# A helical minibinder against an SMc04008-like domain

A single phenylalanine stood among the many charged and polar residues of this site on the target, an SMc04008-like domain-containing protein. The binder was an 82-residue miniprotein. Every structure and binding effect described here was calculated, and none was measured.

Target sequence: MPDTTAAPTSAPTSGMPDLTPDQRTAFEAAAFRRLLAHLDTRSDVQNIDLMTLAGFCRNCLSNWYRDAAEASGQPLTKERSREIVYGMPYDEWREKHQREANADQQAAFEIARPKE

Starting binder: SDERRRKKALKKMLKERKEYLEEWEEDLEEKKERARRLLADDDPDREAIRALEFMINYVEIMIDEYELQIKRIERELEELEG

This is the structural model for those sequences.
């Protein structure tokens, strides 16, 4: 027991153990679940506000989730991917929480968006 | 009457919003097709793909906005028409 210092399994160690692929996947999944739970406490924040501030929104997360599922050979519908991210059917979320963007929100987004 | 003028204004707004929605939907399809072409490249341009994904999400938000406006106008028209 006292002499069992295990090396990381994924790479040579230079002093700090690297995460295993399984640990990295698990921690990323847990962080993602926490992100979704947090967004659910902030249903007052509109998708346009997130796009302005961070360059992505809840729909972006659902598209990325769907892309990952397709890449793994388990395709999801757009509707199912949105339900996973929003915690409810997307049309229900829009009815309950989505508000029309006002002029200030539109102007802020136009300043922040990428220029093509 | 005021009600008749309101109905006429709403019908004009509804027509305009539906036309804008159609334009946004065409833009979305064009951007998605462009994204498919970029991803099919043997050496995909990841910066271009990321920028295009941002614009696709923006267009999807605009579609959601126009869909919401259309639903609200349709509800008001139904109430006025009885």
């Amino acid at each position: 027991m006292p002499d069992t210092t295990a090396a990381p399994t994924s790479a040579p160690t230079s002093g700090m153990p690297d995460l295993t692929p399984d640990q990295r996947t698990a921690f990323e999944a847990a962080a993602f679940r926490r992100l979704l739970a947090h967004l659910d406490t902030r249903s007052d924040v509109q998708n346009i506000d997130l796009m302005t501030l961070a360059g992505f929104c809840r729909n972006c997360l659902s598209n990325w989730y769907r892309d990952a599922a397709e890449a793994s050979g388990q395709p999801l519908t757009k509707e199912r991917s949105r339900e996973i991210v929003y915690g409810m059917p997307y049309d229900e979320w829009r009815e309950k929480h989505q508000r029309e963007a006002n002029a200030d929100q539109q102007a802020a987004f136009e300043i922040a968006r990428p220029k093509e | 009457s005021d009600e008749r003028r309101r109905k006429k204004a709403l019908k004009k707004m509804l027509k305009e919003r539906k036309e804008y929605l159609e334009e946004w939907e065409e833009d979305l399809e064009e951007k998605k097709e462009r994204a498919r072409r970029l991803l099919a490249d043997d050496d995909p341009d990841r910066e271009a793909i990321r920028a295009l994904e941002f614009m696709i999400n923006y267009v999807e938000i605009m579609i959601d906005e126009y869909e919401l406006q259309i639903k609200r106008i349709e509800r008001e028209l139904e109430e006025l028409e009885g």

Each variant was compared with the parent sequence, meaning the best design up to that point. Replacements always refer to the binder, which began without a reliable docking position.

## 1. Tyrosine in place of Asp64

Asp64, on the binder's second helix, had no assignable partners. Carrying tyrosine there, the binder was essentially unchanged in predicted binding. Its position remained uncertain, and the parent sequence stayed.

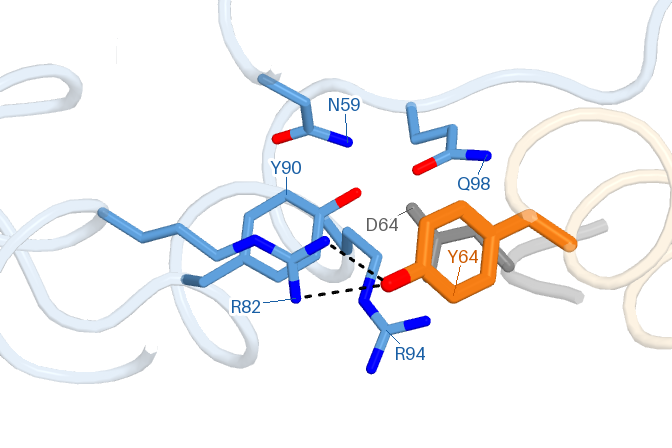
Tyrosine in place of Asp64 near target Tyr90, Arg94 and Gln98, with the old side chain gray, the new one orange and target residues blue. These views use one predicted model apiece and draw its polar contacts as dashes; the text follows the consensus of the predictions, so the two can differ.

## 2. Glutamine in place of Lys32

Lys32, on the first helix, also lacked known contacts. The glutamine variant was predicted to bind about as tightly as the parent sequence. Removing this positive charge did not settle the docking, and the replacement was dropped.

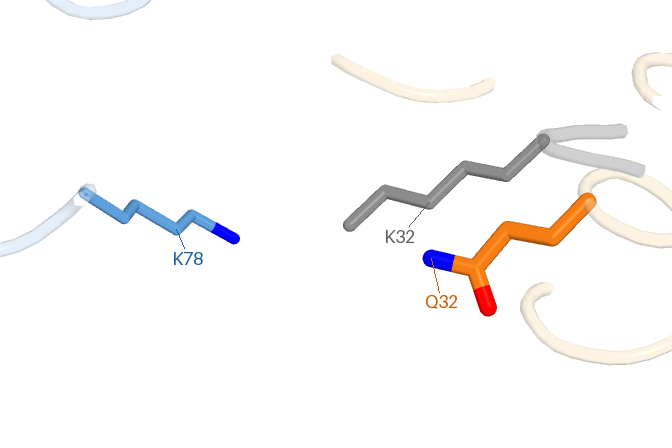
Glutamine in place of Lys32, with target Lys78.

## 3. Asparagine in place of Glu67

Glu67 lay on the second helix, its partners undefined. Computed affinity with asparagine was about the same. The shorter, neutral side chain brought no dependable binding mode and was not kept.

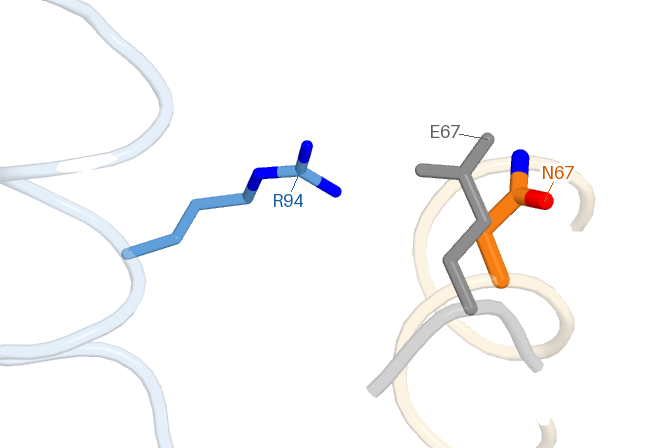
Asparagine in place of Glu67, with target Arg94.

## 4. Tyrosine in place of Lys71

Lys71, a turn further along, had no established contacts. The modelling suggested no real difference with tyrosine. The ring only grazed target Glu95, apparently too little to matter, and lysine stayed.

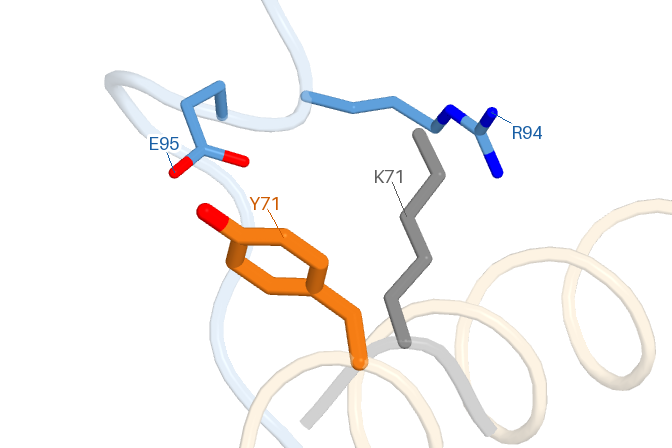
Tyrosine in place of Lys71, with target Arg94 and Glu95.

## 5. Isoleucine in place of Tyr58

Tyr58, also on the second helix, had no partners that could be trusted. With isoleucine, the binder was impaired in predicted binding, so tyrosine remained. Losing a broad aromatic surface may have mattered, but neither design docked clearly enough for contacts to explain it.

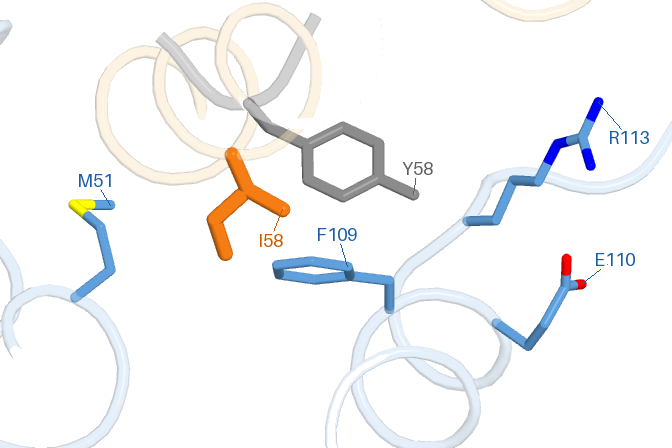
Isoleucine in place of Tyr58, with target Met51, Phe109 and Arg113.

## 6. Arginine in place of Lys32

Lys32, still without defined contacts, was exchanged for another positive residue. The modelled complex was about as tight as that of the parent sequence. Docking remained unresolved, and arginine was set aside.

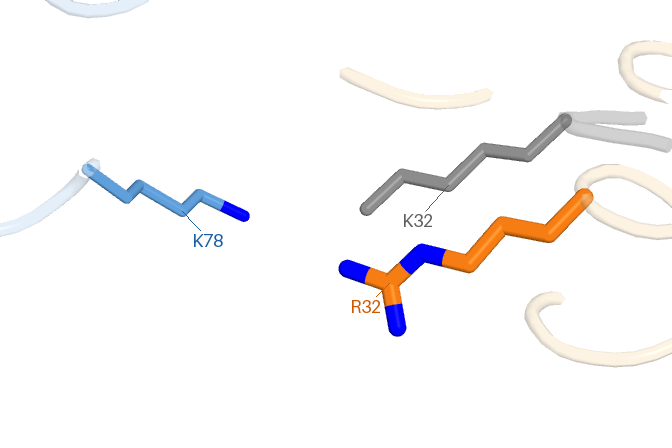
Arginine in place of Lys32, with target Lys78.

## 7. Valine in place of Asn57

Asn57 was a polar residue on the second helix with no assignable contacts. Predicted affinity improved with valine. The binder now had a defined position, with Val57 against target Met51 and Cys60. A small nonpolar group probably suited these sulfur-containing side chains better than an amide, which is costly to bury without hydrogen bonds. This variant became the parent sequence.

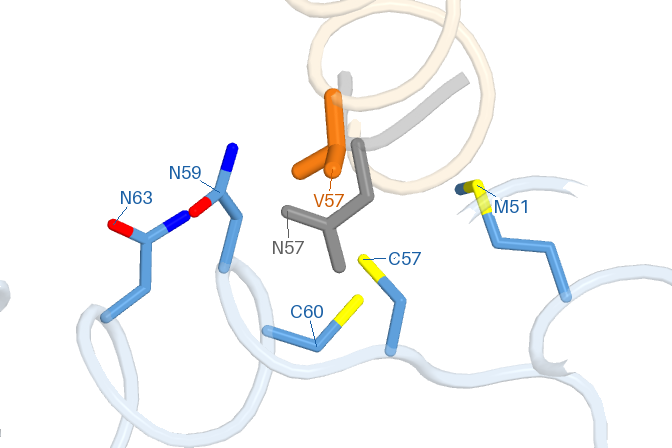
Valine in place of Asn57, with target Met51, Asn59 and Cys60.

## 8. Tyrosine in place of Glu65 and isoleucine in place of Leu68

Glu65 hydrogen-bonded to the backbone of target Glu100 and lay against that residue, close to its negative charge. Leu68 rested on target Glu95. The calculations pointed to a large loss of affinity for the paired replacements, and the binder no longer docked reliably. A bulky ring or a differently branched side chain may have fitted poorly, but the two effects could not be separated. Both were discarded.

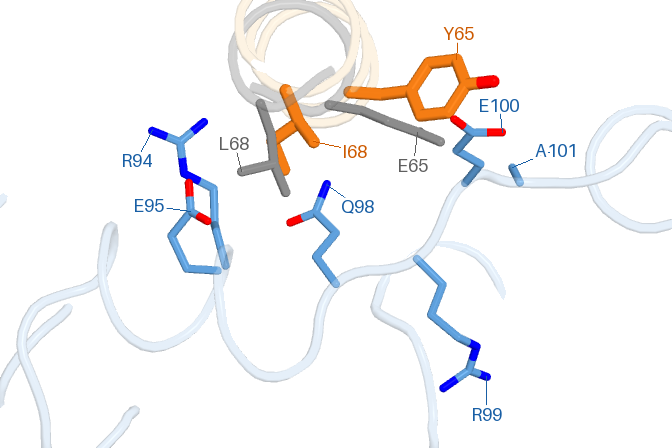
Tyrosine in place of Glu65 and isoleucine in place of Leu68, with target Glu95, Arg99 and Glu100.

## 9. Arginine in place of Asp64

Asp64 now hydrogen-bonded to target Tyr90, formed a salt bridge and a backbone hydrogen bond with target Arg94, and packed against both. Carrying arginine, the binder was severely impaired in predicted binding. Its defined position vanished, plausibly because the attraction to Arg94 had become a repulsion. Aspartate was retained.

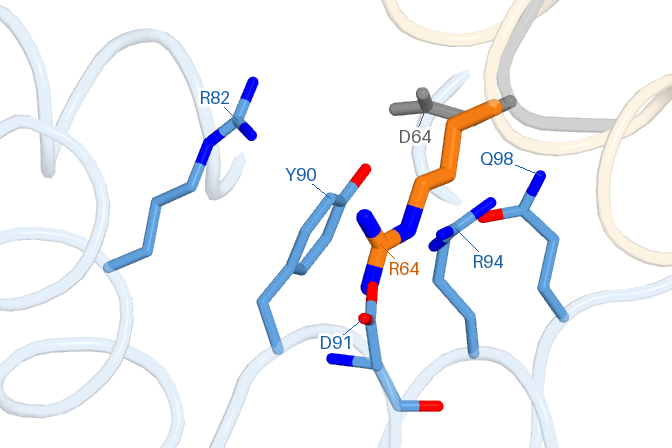
Arginine in place of Asp64, laid onto the earlier design's pose, with target Tyr90, Arg94 and Gln98.

## 10. Glutamine in place of Glu65

Glu65 still had its backbone hydrogen bond to target Glu100, with their like charges close together. The glutamine variant was predicted to bind more tightly than the parent sequence. Gln65 hydrogen-bonded to the backbone of target Arg99 and Ala101 and packed against Glu100 and Ala101. The amide probably helped by removing repulsion while adding a hydrogen-bond donor.

Other contacts shifted too. Binder Phe54 moved from target Phe109 and Arg113 to Cys60, binder Tyr58 gained target Arg113, and binder Ala51 left target Pro114. Binder Glu53 came near the like-charged target Asp67. Gln65 was carried forward.

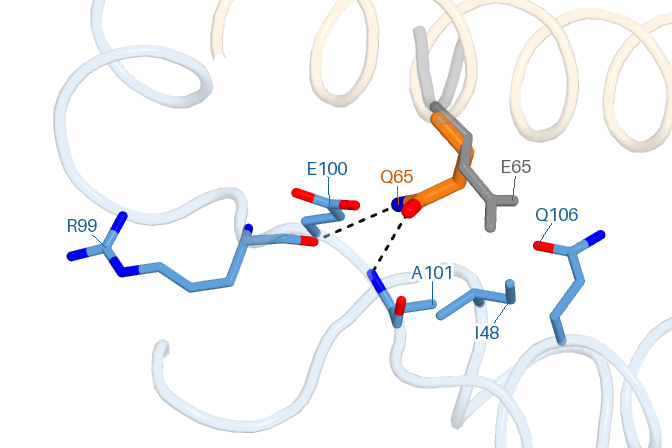
Glutamine in place of Glu65, with the old binder laid onto the new pose, beside target Arg99, Glu100 and Ala101.

## 11. Aspartate in place of Tyr58 and tryptophan in place of Asp64

Tyr58 lay against target Phe109, Arg113 and Pro114. Asp64 bonded to target Tyr90 and Gln98 and paired with Arg94. Computed affinity fell sharply with the two replacements, and no reliable docking survived. One put charge on a largely nonpolar patch and the other removed a salt bridge, so either could have been responsible. Neither was kept.

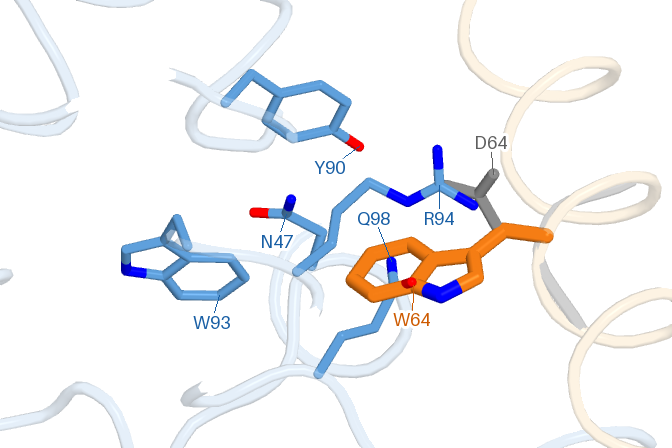
Tryptophan in place of Asp64, laid onto the earlier design's pose, with target Tyr90, Arg94 and Gln98.

## 12. Threonine in place of Glu60

Glu60, on the second helix, formed salt bridges with target Lys78 and Arg82. The prediction for threonine was a loss of affinity. Thr60 made neither bridge and only brushed target Asn59 and Arg82, although these contacts alone did not establish the cause. Glutamate stayed.

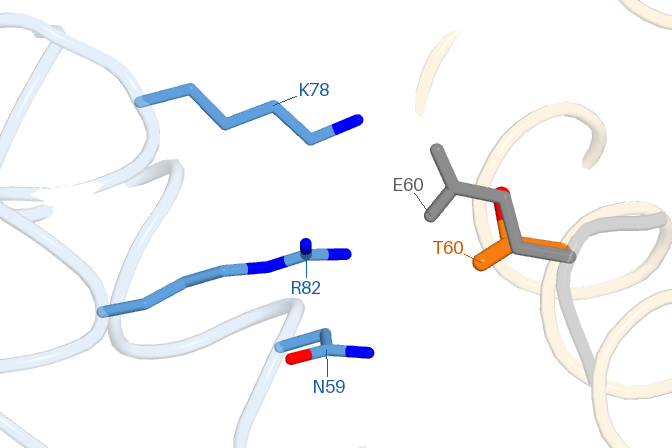
Threonine in place of Glu60, with target Asn59, Lys78 and Arg82.

## 13. Glycine in place of Glu60

This replacement removed the whole side chain that bridged to target Lys78 and Arg82. Carrying glycine, the binder was about unchanged in predicted binding. Gly60 had no lasting contact, while binder Arg72 gained one with target Glu100. The bridges therefore seemed dispensable, and threonine's penalty may have come from its branched shape. The parent sequence stood.

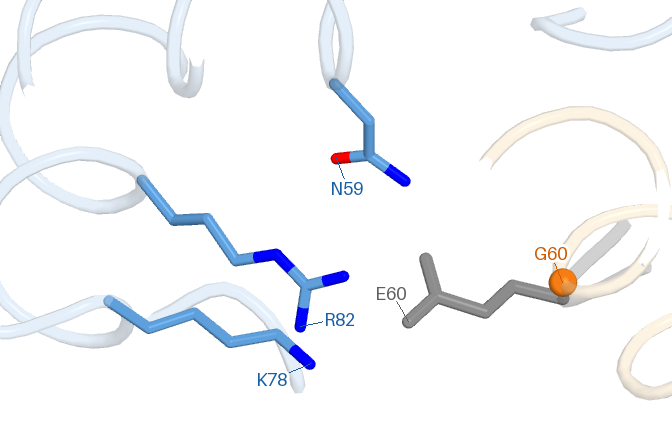
Glycine in place of Glu60, with target Asn59, Lys78 and Arg82.

## 14. Lysine in place of Arg34

Arg34, on the first helix, made no persistent contact with the target. The lysine variant was expected to bind about as tightly as the parent sequence. Lys34 also stayed clear of the target, which probably explained the indifference, and it was not adopted.

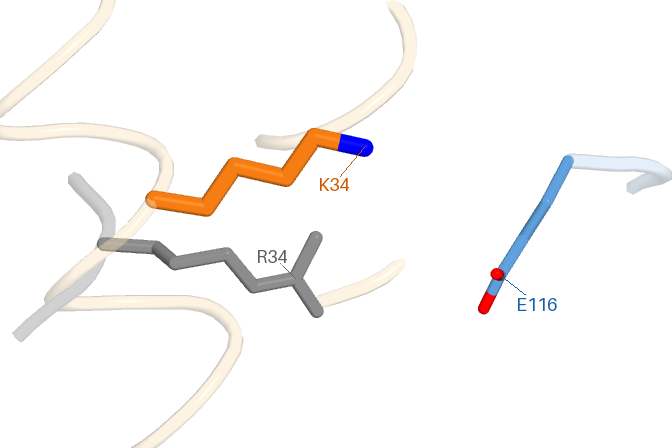
Lysine in place of Arg34, with target Glu116.

## 15. Tyrosine in place of Met55

Met55, on the second helix, rested against target Arg113 and Glu116. Predicted affinity was essentially unaltered by tyrosine. Tyr55 kept both contacts and added a hydrogen bond to Arg113. Binder Lys31 and Met62 reached target Glu116 and Glu110, respectively, and binder Tyr58 bonded to the backbone of target Phe109. These additions brought no clear benefit, perhaps because exposed polar groups bond just as well with water. Methionine remained.

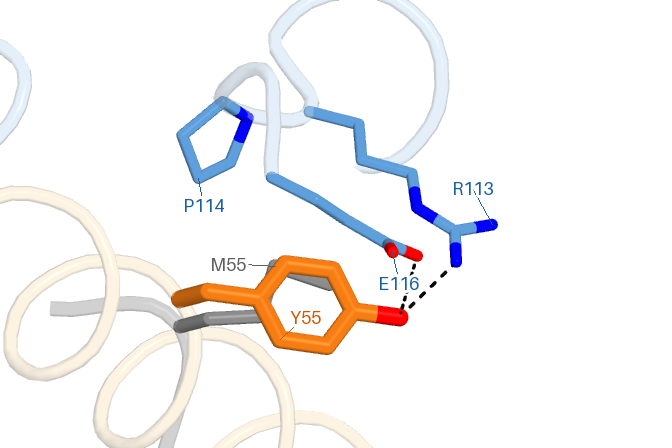
Tyrosine in place of Met55, with target Arg113, Pro114 and Glu116.

## 16. Tryptophan in place of Tyr58

Tyr58 packed against target Phe109, Arg113 and Pro114. The calculations indicated a large gain in affinity with tryptophan. Trp58 kept those partners and also reached target Met51 and Ala112. Its larger ring probably covered the nonpolar patch more fully, consistent with the earlier setback for the smaller isoleucine.

Elsewhere, binder Trp24 met target Arg113, binder Gln69 hydrogen-bonded to target Gln106, and binder Arg72 touched target Glu100. This variant became the parent sequence.

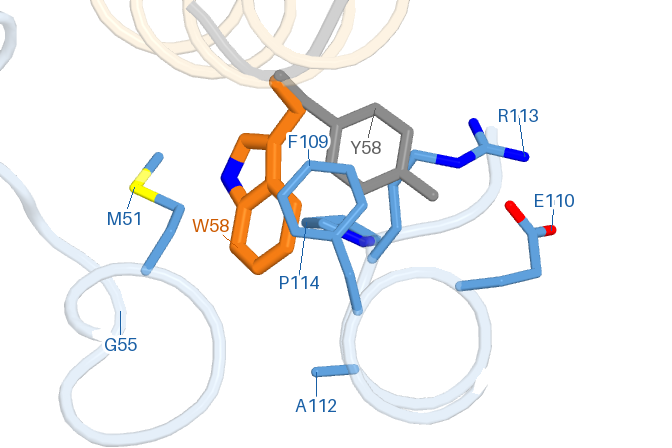
Tryptophan in place of Tyr58, with target Met51, Phe109, Ala112, Arg113 and Pro114.

## 17. Glutamate in place of both Arg5 and Asp64

Arg5, on the first helix, had no stable target contact. Asp64 hydrogen-bonded to target Tyr90 and Gln98 and formed a salt bridge with Arg94. Carrying both glutamates, the binder was improved in predicted binding. Glu5 remained free of the target, while Glu64 preserved those bonds and traded packing against Gln98 for Tyr90. The longer acid may have fitted better, but Glu5 also changed the overall charge, so neither could take sole credit. Both were kept.

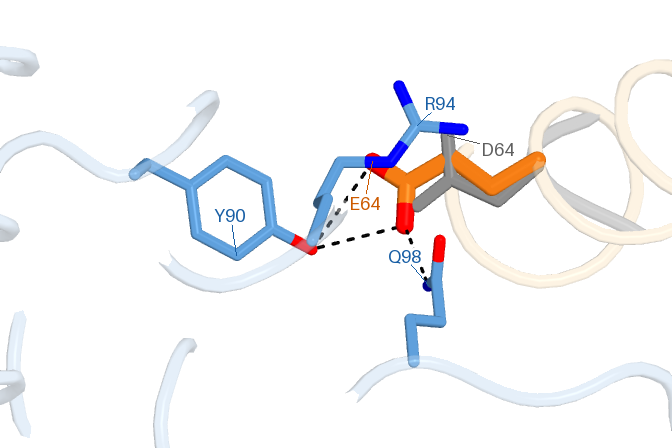
Glutamate in place of Asp64, with target Tyr90, Arg94 and Gln98.

## The resulting design

Variant 17 was the best overall, combining Glu5, Val57, Trp58, Glu64 and Gln65. It had a confidently modelled interface and far better predicted binding than the starting design.

Final binder: SDERERKKALKKMLKERKEYLEEWEEDLEEKKERARRLLADDDPDREAIRALEFMIVWVEIMIEQYELQIKRIERELEELEG

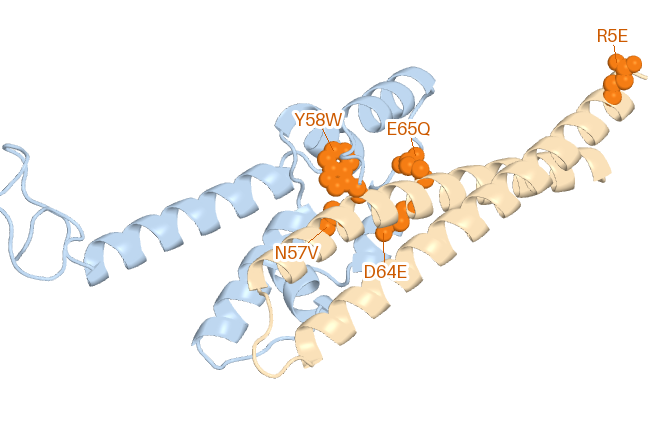
The whole final complex, with the target pale blue, the binder pale orange and side chains that differ from the start as orange spheres.

## What this target wants from a binder

The predictions favored a nonpolar core on the binder's second helix. Position 57 suited a small hydrophobic residue against target Met51 and Cys60. Position 58 suited a large aromatic ring spanning target Met51, Phe109, Ala112, Arg113 and Pro114. Binder Phe54, Ile61 and Met62 extended this core, although they were never varied.

Beside the core, the models preferred an acid at position 64, facing target Tyr90, Arg94 and Gln98, and a neutral amide at 65, bonding to the backbone around target Glu100. The salt bridges from binder Glu60 and an extra hydrogen bond from position 55 appeared to matter little.

The predictions argued against positive charge at 64, negative charge at 65, isoleucine at 58 and threonine at 60. They also strongly disfavored Tyr65 with Ile68 and Asp58 with Trp64, though these were tested only as pairs.